The target is rubredoxin: MGSSTSPRMEWIWHTEVDKMAKYECQVCGYVYDEAEGDPDNDIPAGTKWEDLPDDWVCPVCGASKDQFEKIED

The starting antibody Fv, with heavy (HC) and light (LC) chains each numbered sequentially: VH: QVQLQQSGAEVKKPGESLKISCKGSGYTFTKHLIGWVRQMPGKGLEWMGIIYPGISYIRYSPSFQGQVTISADKSISTAYMQWSSLKASDTAMYYCARGLTEEDEDGREVQISAFGIWGQGTMVTVSS VL: DIQMTQSPSTLSASVGDRVTITCRASQSISNYLAWYQQKPGKAPKLLIYQASTLESGVPSRFSGSESGTEFTLTISSLQPDDFATYYCQQGKKGIYTFGQGTKLEIK

Computed backbone of the complex, before any changes:
Amino acid sequence: MGSSTSPRMEWIWHTEVDKMAKYECQVCGYVYDEAEGDPDNDIPAGTKWEDLPDDWVCPVCGASKDQFEKIED
Amino acid sequence: QVQLQQSGAEVKKPGESLKISCKGSGYTFTKHLIGWVRQMPGKGLEWMGIIYPGISYIRYSPSFQGQVTISADKSISTAYMQWSSLKASDTAMYYCARGLTEEDEDGREVQISAFGIWGQGTMVTVSS
Amino acid sequence: DIQMTQSPSTLSASVGDRVTITCRASQSISNYLAWYQQKPGKAPKLLIYQASTLESGVPSRFSGSESGTEFTLTISSLQPDDFATYYCQQGKKGIYTFGQGTKLEIK
Repeated sequence: MGSSTSPRMEWIWHTEVDKMAKYECQVCGYVYDEAEGDPDNDIPAGTKWEDLPDDWVCPVCGASKDQFEKIED
Repeated sequence: QVQLQQSGAEVKKPGESLKISCKGSGYTFTKHLIGWVRQMPGKGLEWMGIIYPGISYIRYSPSFQGQVTISADKSISTAYMQWSSLKASDTAMYYCARGLTEEDEDGREVQISAFGIWGQGTMVTVSS
Repeated sequence: DIQMTQSPSTLSASVGDRVTITCRASQSISNYLAWYQQKPGKAPKLLIYQASTLESGVPSRFSGSESGTEFTLTISSLQPDDFATYYCQQGKKGIYTFGQGTKLEIK
């Protein structure tokens, strides 16, 4: 598993981990990082944007999900 | 009645430290952001930074990052701006201002990107 | 950084004139735009927020509009109390930028 296999196999694992996205509040600039979640509001680390409850709001400014934009890389 | 009361005018020398204050009254201090705005003599308004006191979330203007420290003490409803070493170019009027809010469907305050309530200003003069 | 280019820098006008002041953002700011009035020796006063919403207590002769990245403040019939300096301000993503100001002077 940690042994060196083909580079394609290791790329697949890194690609799945690296697909954790970030979303930026357009009101206040808070970043929802899927890798970190929002644990103080019962959103565990690894929670994808599409799996966030529809009534989740920015913990800084109160903006709804529709006021966020995905950070593209 | 919602008010922001700023500390009094300051006359300082280059190299001295300074901490100025902005006390909020008539509202729930932790539910609104406080912004800081500089106006040099005869010049326009320059945004310096904001703080959300309830969660200590701070944003600085890139022009002021590392130049000043913004803080708050929510137990006394007061925001602060602090310099560790003043320069003559810091001579200016400094305003604090409260962010505007609207209530959402659930009664929660949502920030609007505008400053509705302003302090009276603190004049800071830095000269040899 | 979002830059706000405000024009004109100085505007001379007479009581009763229709006055228009313009701000252009260097990129999209949605409607996160406010207008302020400032008189000498006083703090700024909010006039308009969200590009076109009039603040409580502000006379209805003030209005705001937007088209793309261009924003305008209009005073429909200038009154003596309106001679002041005006600023626009964008506030997207918790970063705020003021225009450089427009001094409105009596002709």

All structures and binding effects described here are predicted, and none has been measured.

What happens if the starting design receives HC Y57L+S113V and LC Y32S+K93L?

Result: The modelled interface deteriorates sharply. Originally, HC Y57 hydrogen-bonds to the backbone of target C28, HC S113 grazes target V27, LC Y32 rests against target Q26, and LC K93 forms a salt bridge with target E24. Leucine offers neither a hydroxyl nor a charge, which may explain the loss, but the candidate cannot be placed reliably on the target.

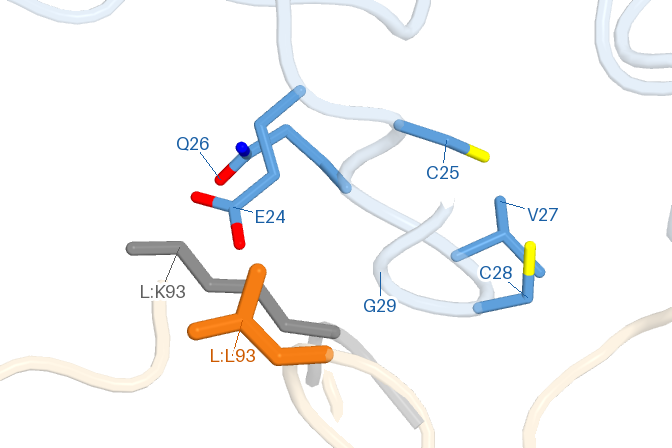
LC K93L beside target E24 to G29, with the old side chain gray, the new one orange and the target's residues blue. Here and below, any dashes link polar atoms that lie close in one sampled model; the text counts only contacts that most of the models share.

How does the starting design respond to HC S113T with LC K93R?

Result: The modelled interface holds about level. Arginine preserves the salt bridge to target E24 and the backbone hydrogen bond with target Q26, while threonine's extra methyl group allows fuller contact with target V27. Both replacements seem tolerated, but neither is kept.

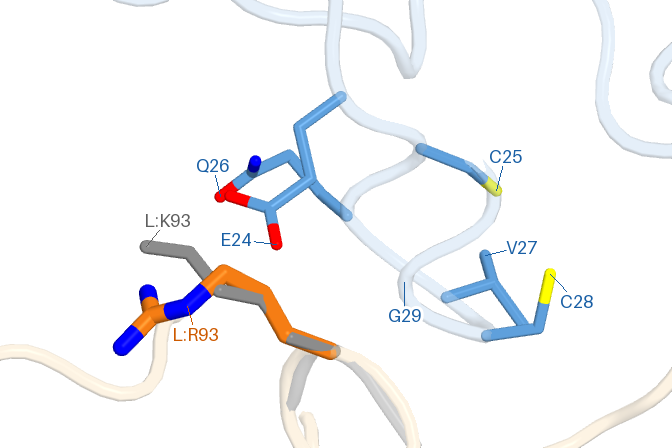
LC K93R beside target E24 to G29.

What about HC Y57L+R108W together with LC K93Y+G94L?

Result: A large deterioration follows, and the modelled complex is too uncertain to show new contacts. HC R108 only brushes target V57 beforehand, but LC K93 and G94, in CDR-L3, pair their backbones with target Q26 and V27. Glycine permits close approach and unusual backbone angles, so leucine may disturb that pairing. The HC Y57 hydroxyl and LC K93 charge also disappear.

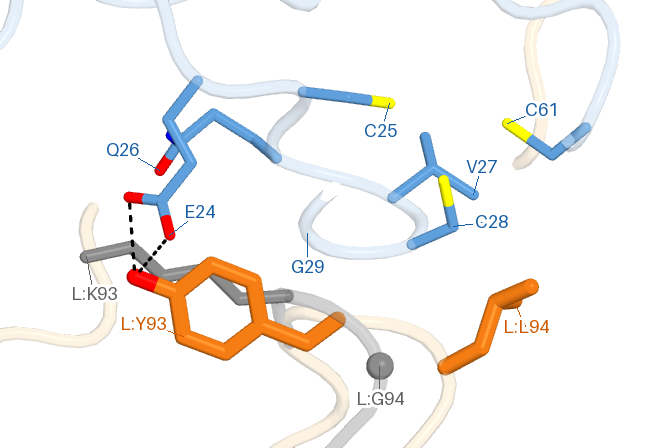
LC K93Y+G94L with target E24 to G29 and C61.

Where do HC E109W+Q111W and LC K93L+G94K, in the two CDR3 loops, take the design?

Result: The modelled interface deteriorates greatly, leaving no dependable arrangement. In the starting design, HC Q111 lies against target C61 and shares a backbone hydrogen bond with it, while HC E109 skims the same residue. Bulky tryptophans might obstruct this close approach, although losing the LC lysine and glycine could matter as much.

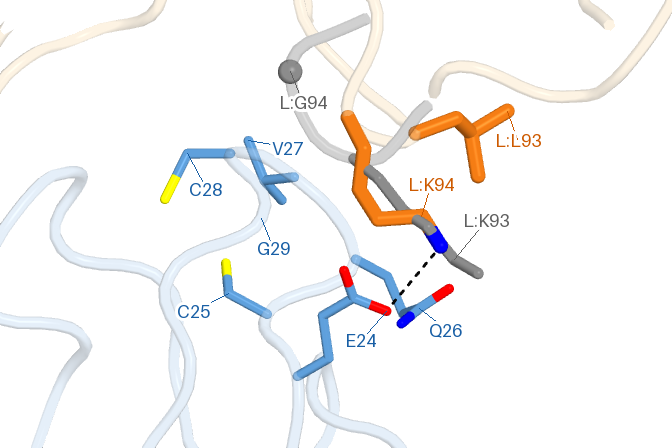
LC K93L+G94K beside target E24 to G29.

What follows from HC E102Y+V110I+S113A, all in CDR-H3, plus LC N31Y?

Result: This candidate's modelled interface deteriorates severely, and its placement is uncertain. Before the replacements, HC V110 sits against target G62, HC S113 hardly reaches target V27, and HC E102 and LC N31 have no lasting target contact. These sparse contacts do not explain so large an effect.

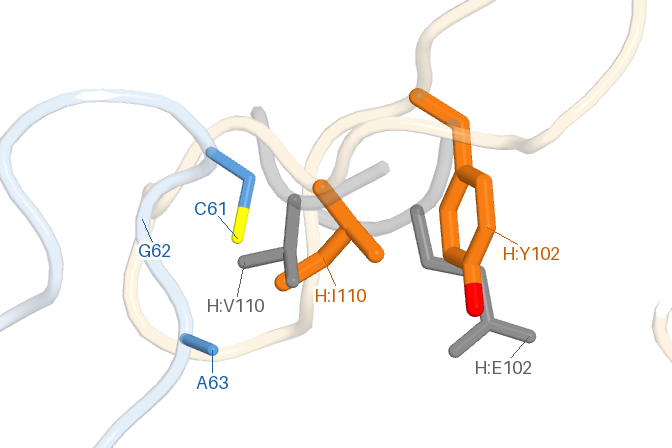
HC E102Y+V110I with target C61, G62 and A63.

How do HC I55M and LC G94L fare as a pair?

Result: The modelled interface deteriorates steeply, with no trustworthy binding position, so the start remains the best design so far. There, HC I55 touches target V60, and LC G94 bonds backbone to backbone with target V27. Crowding at the glycine would fit both the leucine and lysine candidates, but the flexible methionine may also contribute.

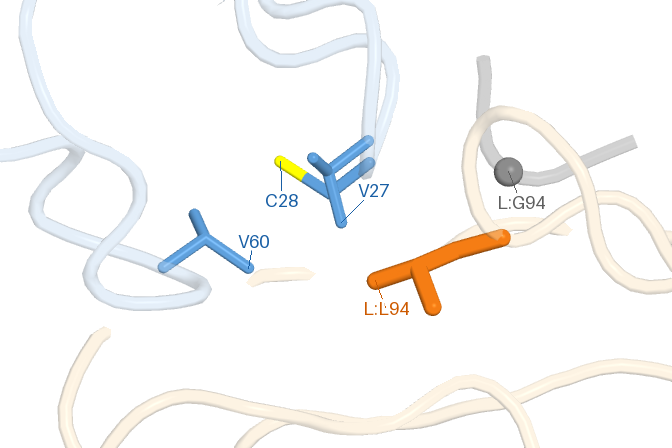
LC G94L with target V27, C28 and V60.

What do HC Y52F+V110L and LC Y32L+G91D do?

Result: They bring a large deterioration of the modelled interface, and the new contacts cannot be read reliably. Initially, HC Y52 covers target C28, V60 and C61, HC V110 meets target G62, and LC Y32 meets target Q26. LC G91 just reaches target V27, so aspartate may put a charge beside a nonpolar side chain, though no single cause is isolated.

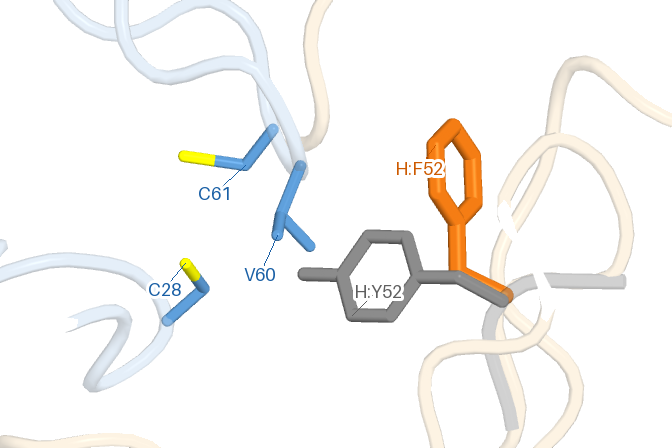
HC Y52F laid onto the earlier design's pose, with target C28, V60 and C61.

And HC K31S+Y52F+D104T+V110T, spread across the heavy-chain loops?

Result: The modelled interface improves, making this the best design so far. HC F52 keeps tyrosine's contacts with target C28, V60 and C61, suggesting that the ring suffices and that the previous candidate suffers from its other replacements. HC T110, similar in shape to valine, still meets target G62. HC positions 31 and 104 make no steady target contact before or after. The contacts leave the gain unexplained, and all four replacements carry forward.

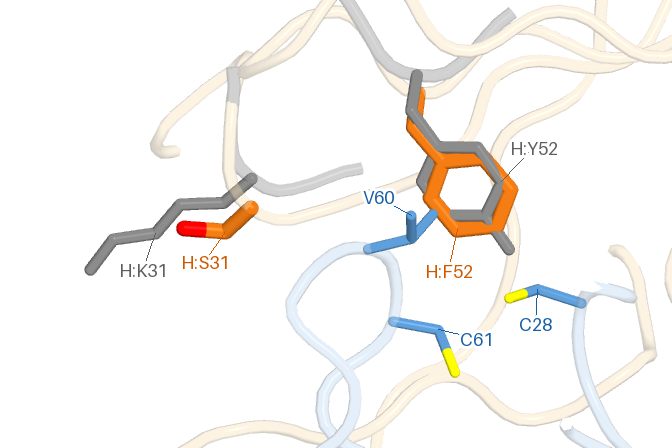
HC K31S+Y52F with target C28, V60 and C61.

On this new background, what comes of HC S113T with LC Y32R?

Result: The modelled interface deteriorates sharply. LC Y32 lies against target Q26 and V27, whereas arginine stays on Q26 and hydrogen-bonds to its backbone but gives up V27. HC T113 again makes fuller contact with target V27. Since that threonine appears tolerated earlier, losing the aromatic ring is the likelier cause, despite the added hydrogen bond.

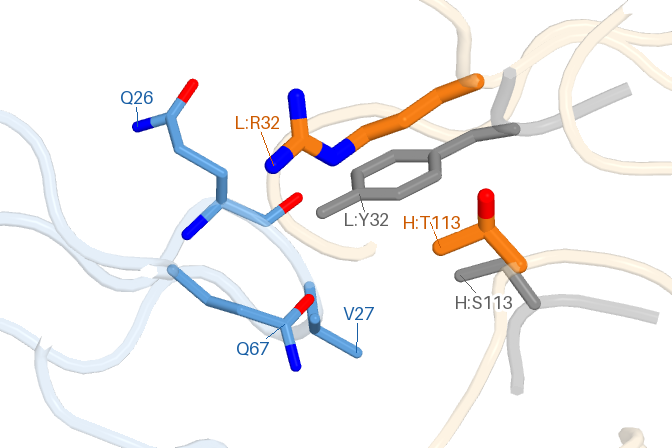
LC Y32R and HC S113T with target Q26, V27 and Q67.

What is the effect of LC I29V+L33F, both in CDR-L1?

Result: Here the modelled interface improves, and both replacements are kept. Neither position steadily touches the target before or after, yet nearby LC Y32 gains a hydrogen bond to target Q67. Such residues usually face inward and support the loop, so repacking them may adjust how the tyrosine is presented.

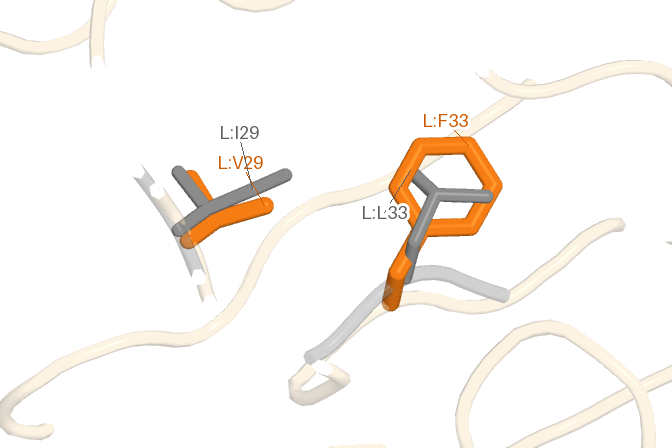
LC I29V+L33F, with no target residue close enough to be drawn.

How does the design respond to two charge changes, HC E109Q and LC K93E?

Result: The modelled interface deteriorates greatly, and no reliable complex emerges. HC E109 only grazes target C61 and G62, while LC K93 supplies the salt bridge to target E24. Glutamate would set one negative charge against another, making repulsion a plausible explanation.

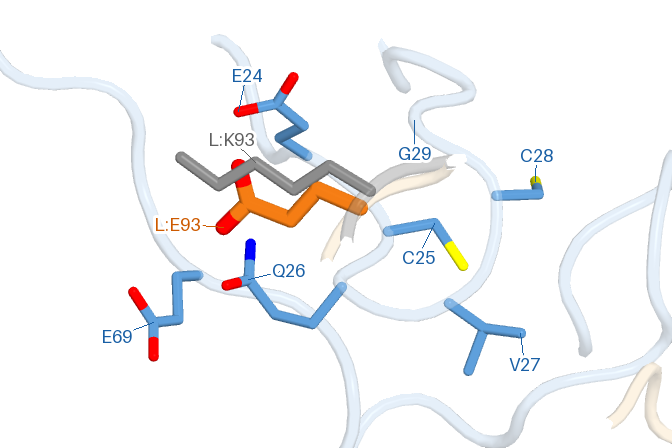
LC K93E laid onto the earlier design's pose, with target E24 to G29 and E69.

What happens with HC F52I+Q111I and LC Y32S+K92R?

Result: Deterioration of the modelled interface is severe. HC I52 scarcely reaches target V60, where phenylalanine rests in the best design so far. HC I111 still touches target C61 but loses the backbone hydrogen bond, and LC S32 loses tyrosine's contacts with target Q26, V27 and Q67. LC R92, replacing a marginally engaged lysine, adds a hydrogen bond to target Q26 and a salt bridge to target E69, apparently too little to compensate.

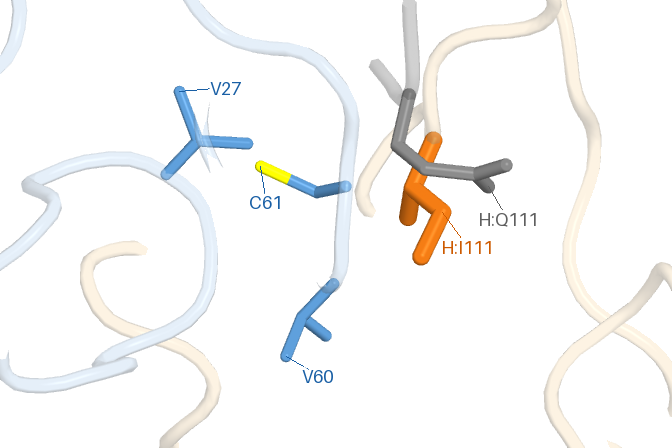
HC Q111I with target V27, V60 and C61.

What about HC G99L in CDR-H3 with LC S30D in CDR-L1?

Result: The modelled interface improves, and both join the best design so far. Neither position has a steady target contact, old or new, but contacts shift elsewhere. HC L33 now meets target V60, and HC T110 trades packing against target G62 for hydrogen bonds to the backbones of target C61 and G62. Meanwhile, the bonds from HC R59 to target C28 and LC Y32 to target Q67 disappear. The benefit is presumably indirect, perhaps through altered loop shape.

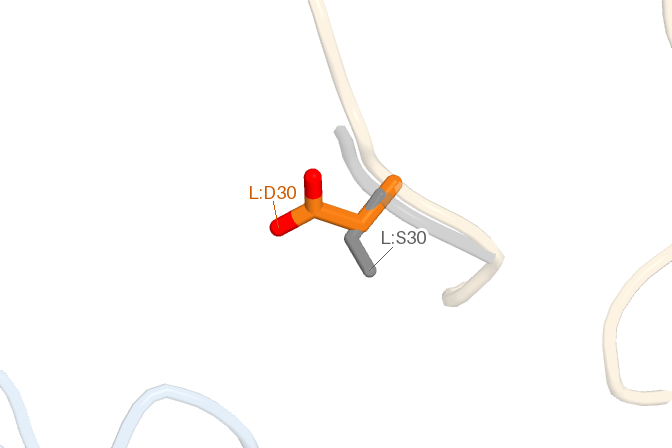
LC S30D, with no target residue near enough to be drawn.

Where does HC L33I combined with LC Y32S lead?

Result: The modelled interface deteriorates, so neither is kept. Isoleucine maintains the contact with target V60, but serine loses the ring's contacts with target Q26 and V27. LC K93 gains a backbone hydrogen bond with target V27, while HC T110 loses its bond to target G62. The missing tyrosine is the likelier cause, consistent with every other candidate that replaces it.

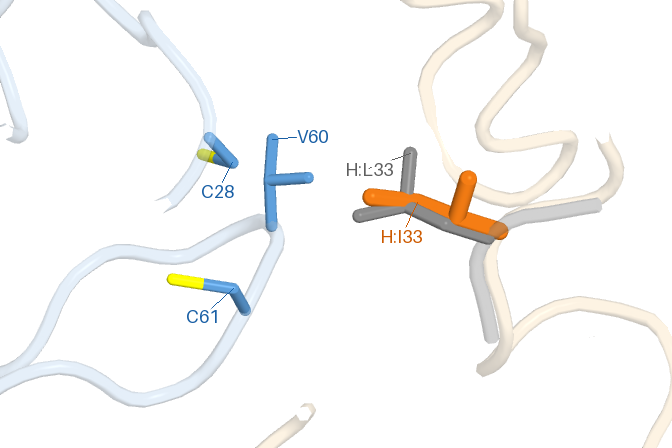
HC L33I with target C28, V60 and C61.

How do HC L33F+R108W+Q111M and LC K93Q fare?

Result: The modelled interface deteriorates heavily, and the candidate finds no dependable position. In the best design so far, HC L33 touches target V60, HC R108 lies against target V57 and bonds to the target G62 backbone, and HC Q111 bonds to the backbones of target V60 and C61. Larger rings may crowd this patch, methionine lacks glutamine's amide, and LC Q93 cannot form a salt bridge with target E24. Any of these could contribute.

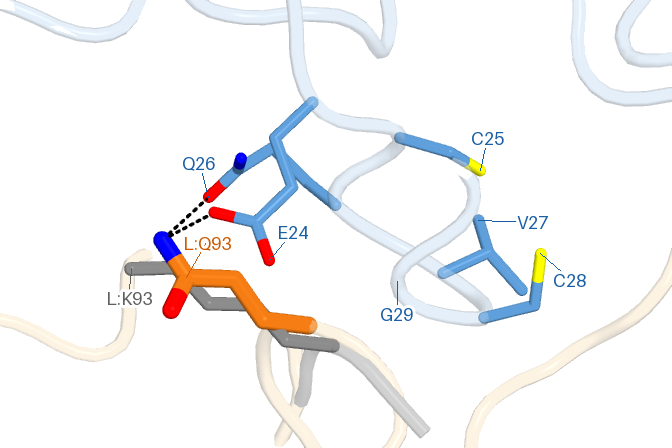
LC K93Q beside target E24 to G29.

The best design overall carries HC K31S+Y52F+G99L+D104T+V110T and LC I29V+S30D+L33F, and its modelled interface is confidently predicted and greatly improved over the start: VH: QVQLQQSGAEVKKPGESLKISCKGSGYTFTSHLIGWVRQMPGKGLEWMGIIFPGISYIRYSPSFQGQVTISADKSISTAYMQWSSLKASDTAMYYCARLLTEETEDGRETQISAFGIWGQGTMVTVSS VL: DIQMTQSPSTLSASVGDRVTITCRASQSVDNYFAWYQQKPGKAPKLLIYQASTLESGVPSRFSGSESGTEFTLTISSLQPDDFATYYCQQGKKGIYTFGQGTKLEIK

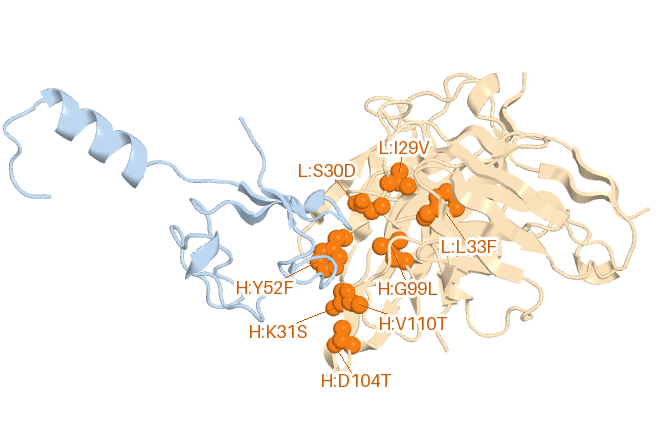
The whole final complex, with the target pale blue, the binder pale orange and side chains that differ from the start as orange spheres.

What, then, does rubredoxin want from a binder? Around target V60, the predictions favor nonpolar and aromatic side chains: leucine at HC 33, phenylalanine at HC 52 and tyrosine at HC 57, which also hydrogen-bonds to the backbone of target C28 to Y30. Along the backbone of target V60 to G62, they favor hydrogen-bonding partners, supplied by HC R108, T110 and Q111. Across target E24 to V27, they favor tyrosine at LC 32, a positive lysine or arginine at LC 93, and glycine at LC 94. Replacements in supporting loop positions can also help without touching the target.

Because the replacements come in groups, advice on single positions remains an inference. With that limit, the predictions argue against removing the LC Y32 ring, neutralizing or reversing the LC K93 charge, putting a large side chain at LC G94, or exchanging HC Y57 or Q111 for a nonpolar residue.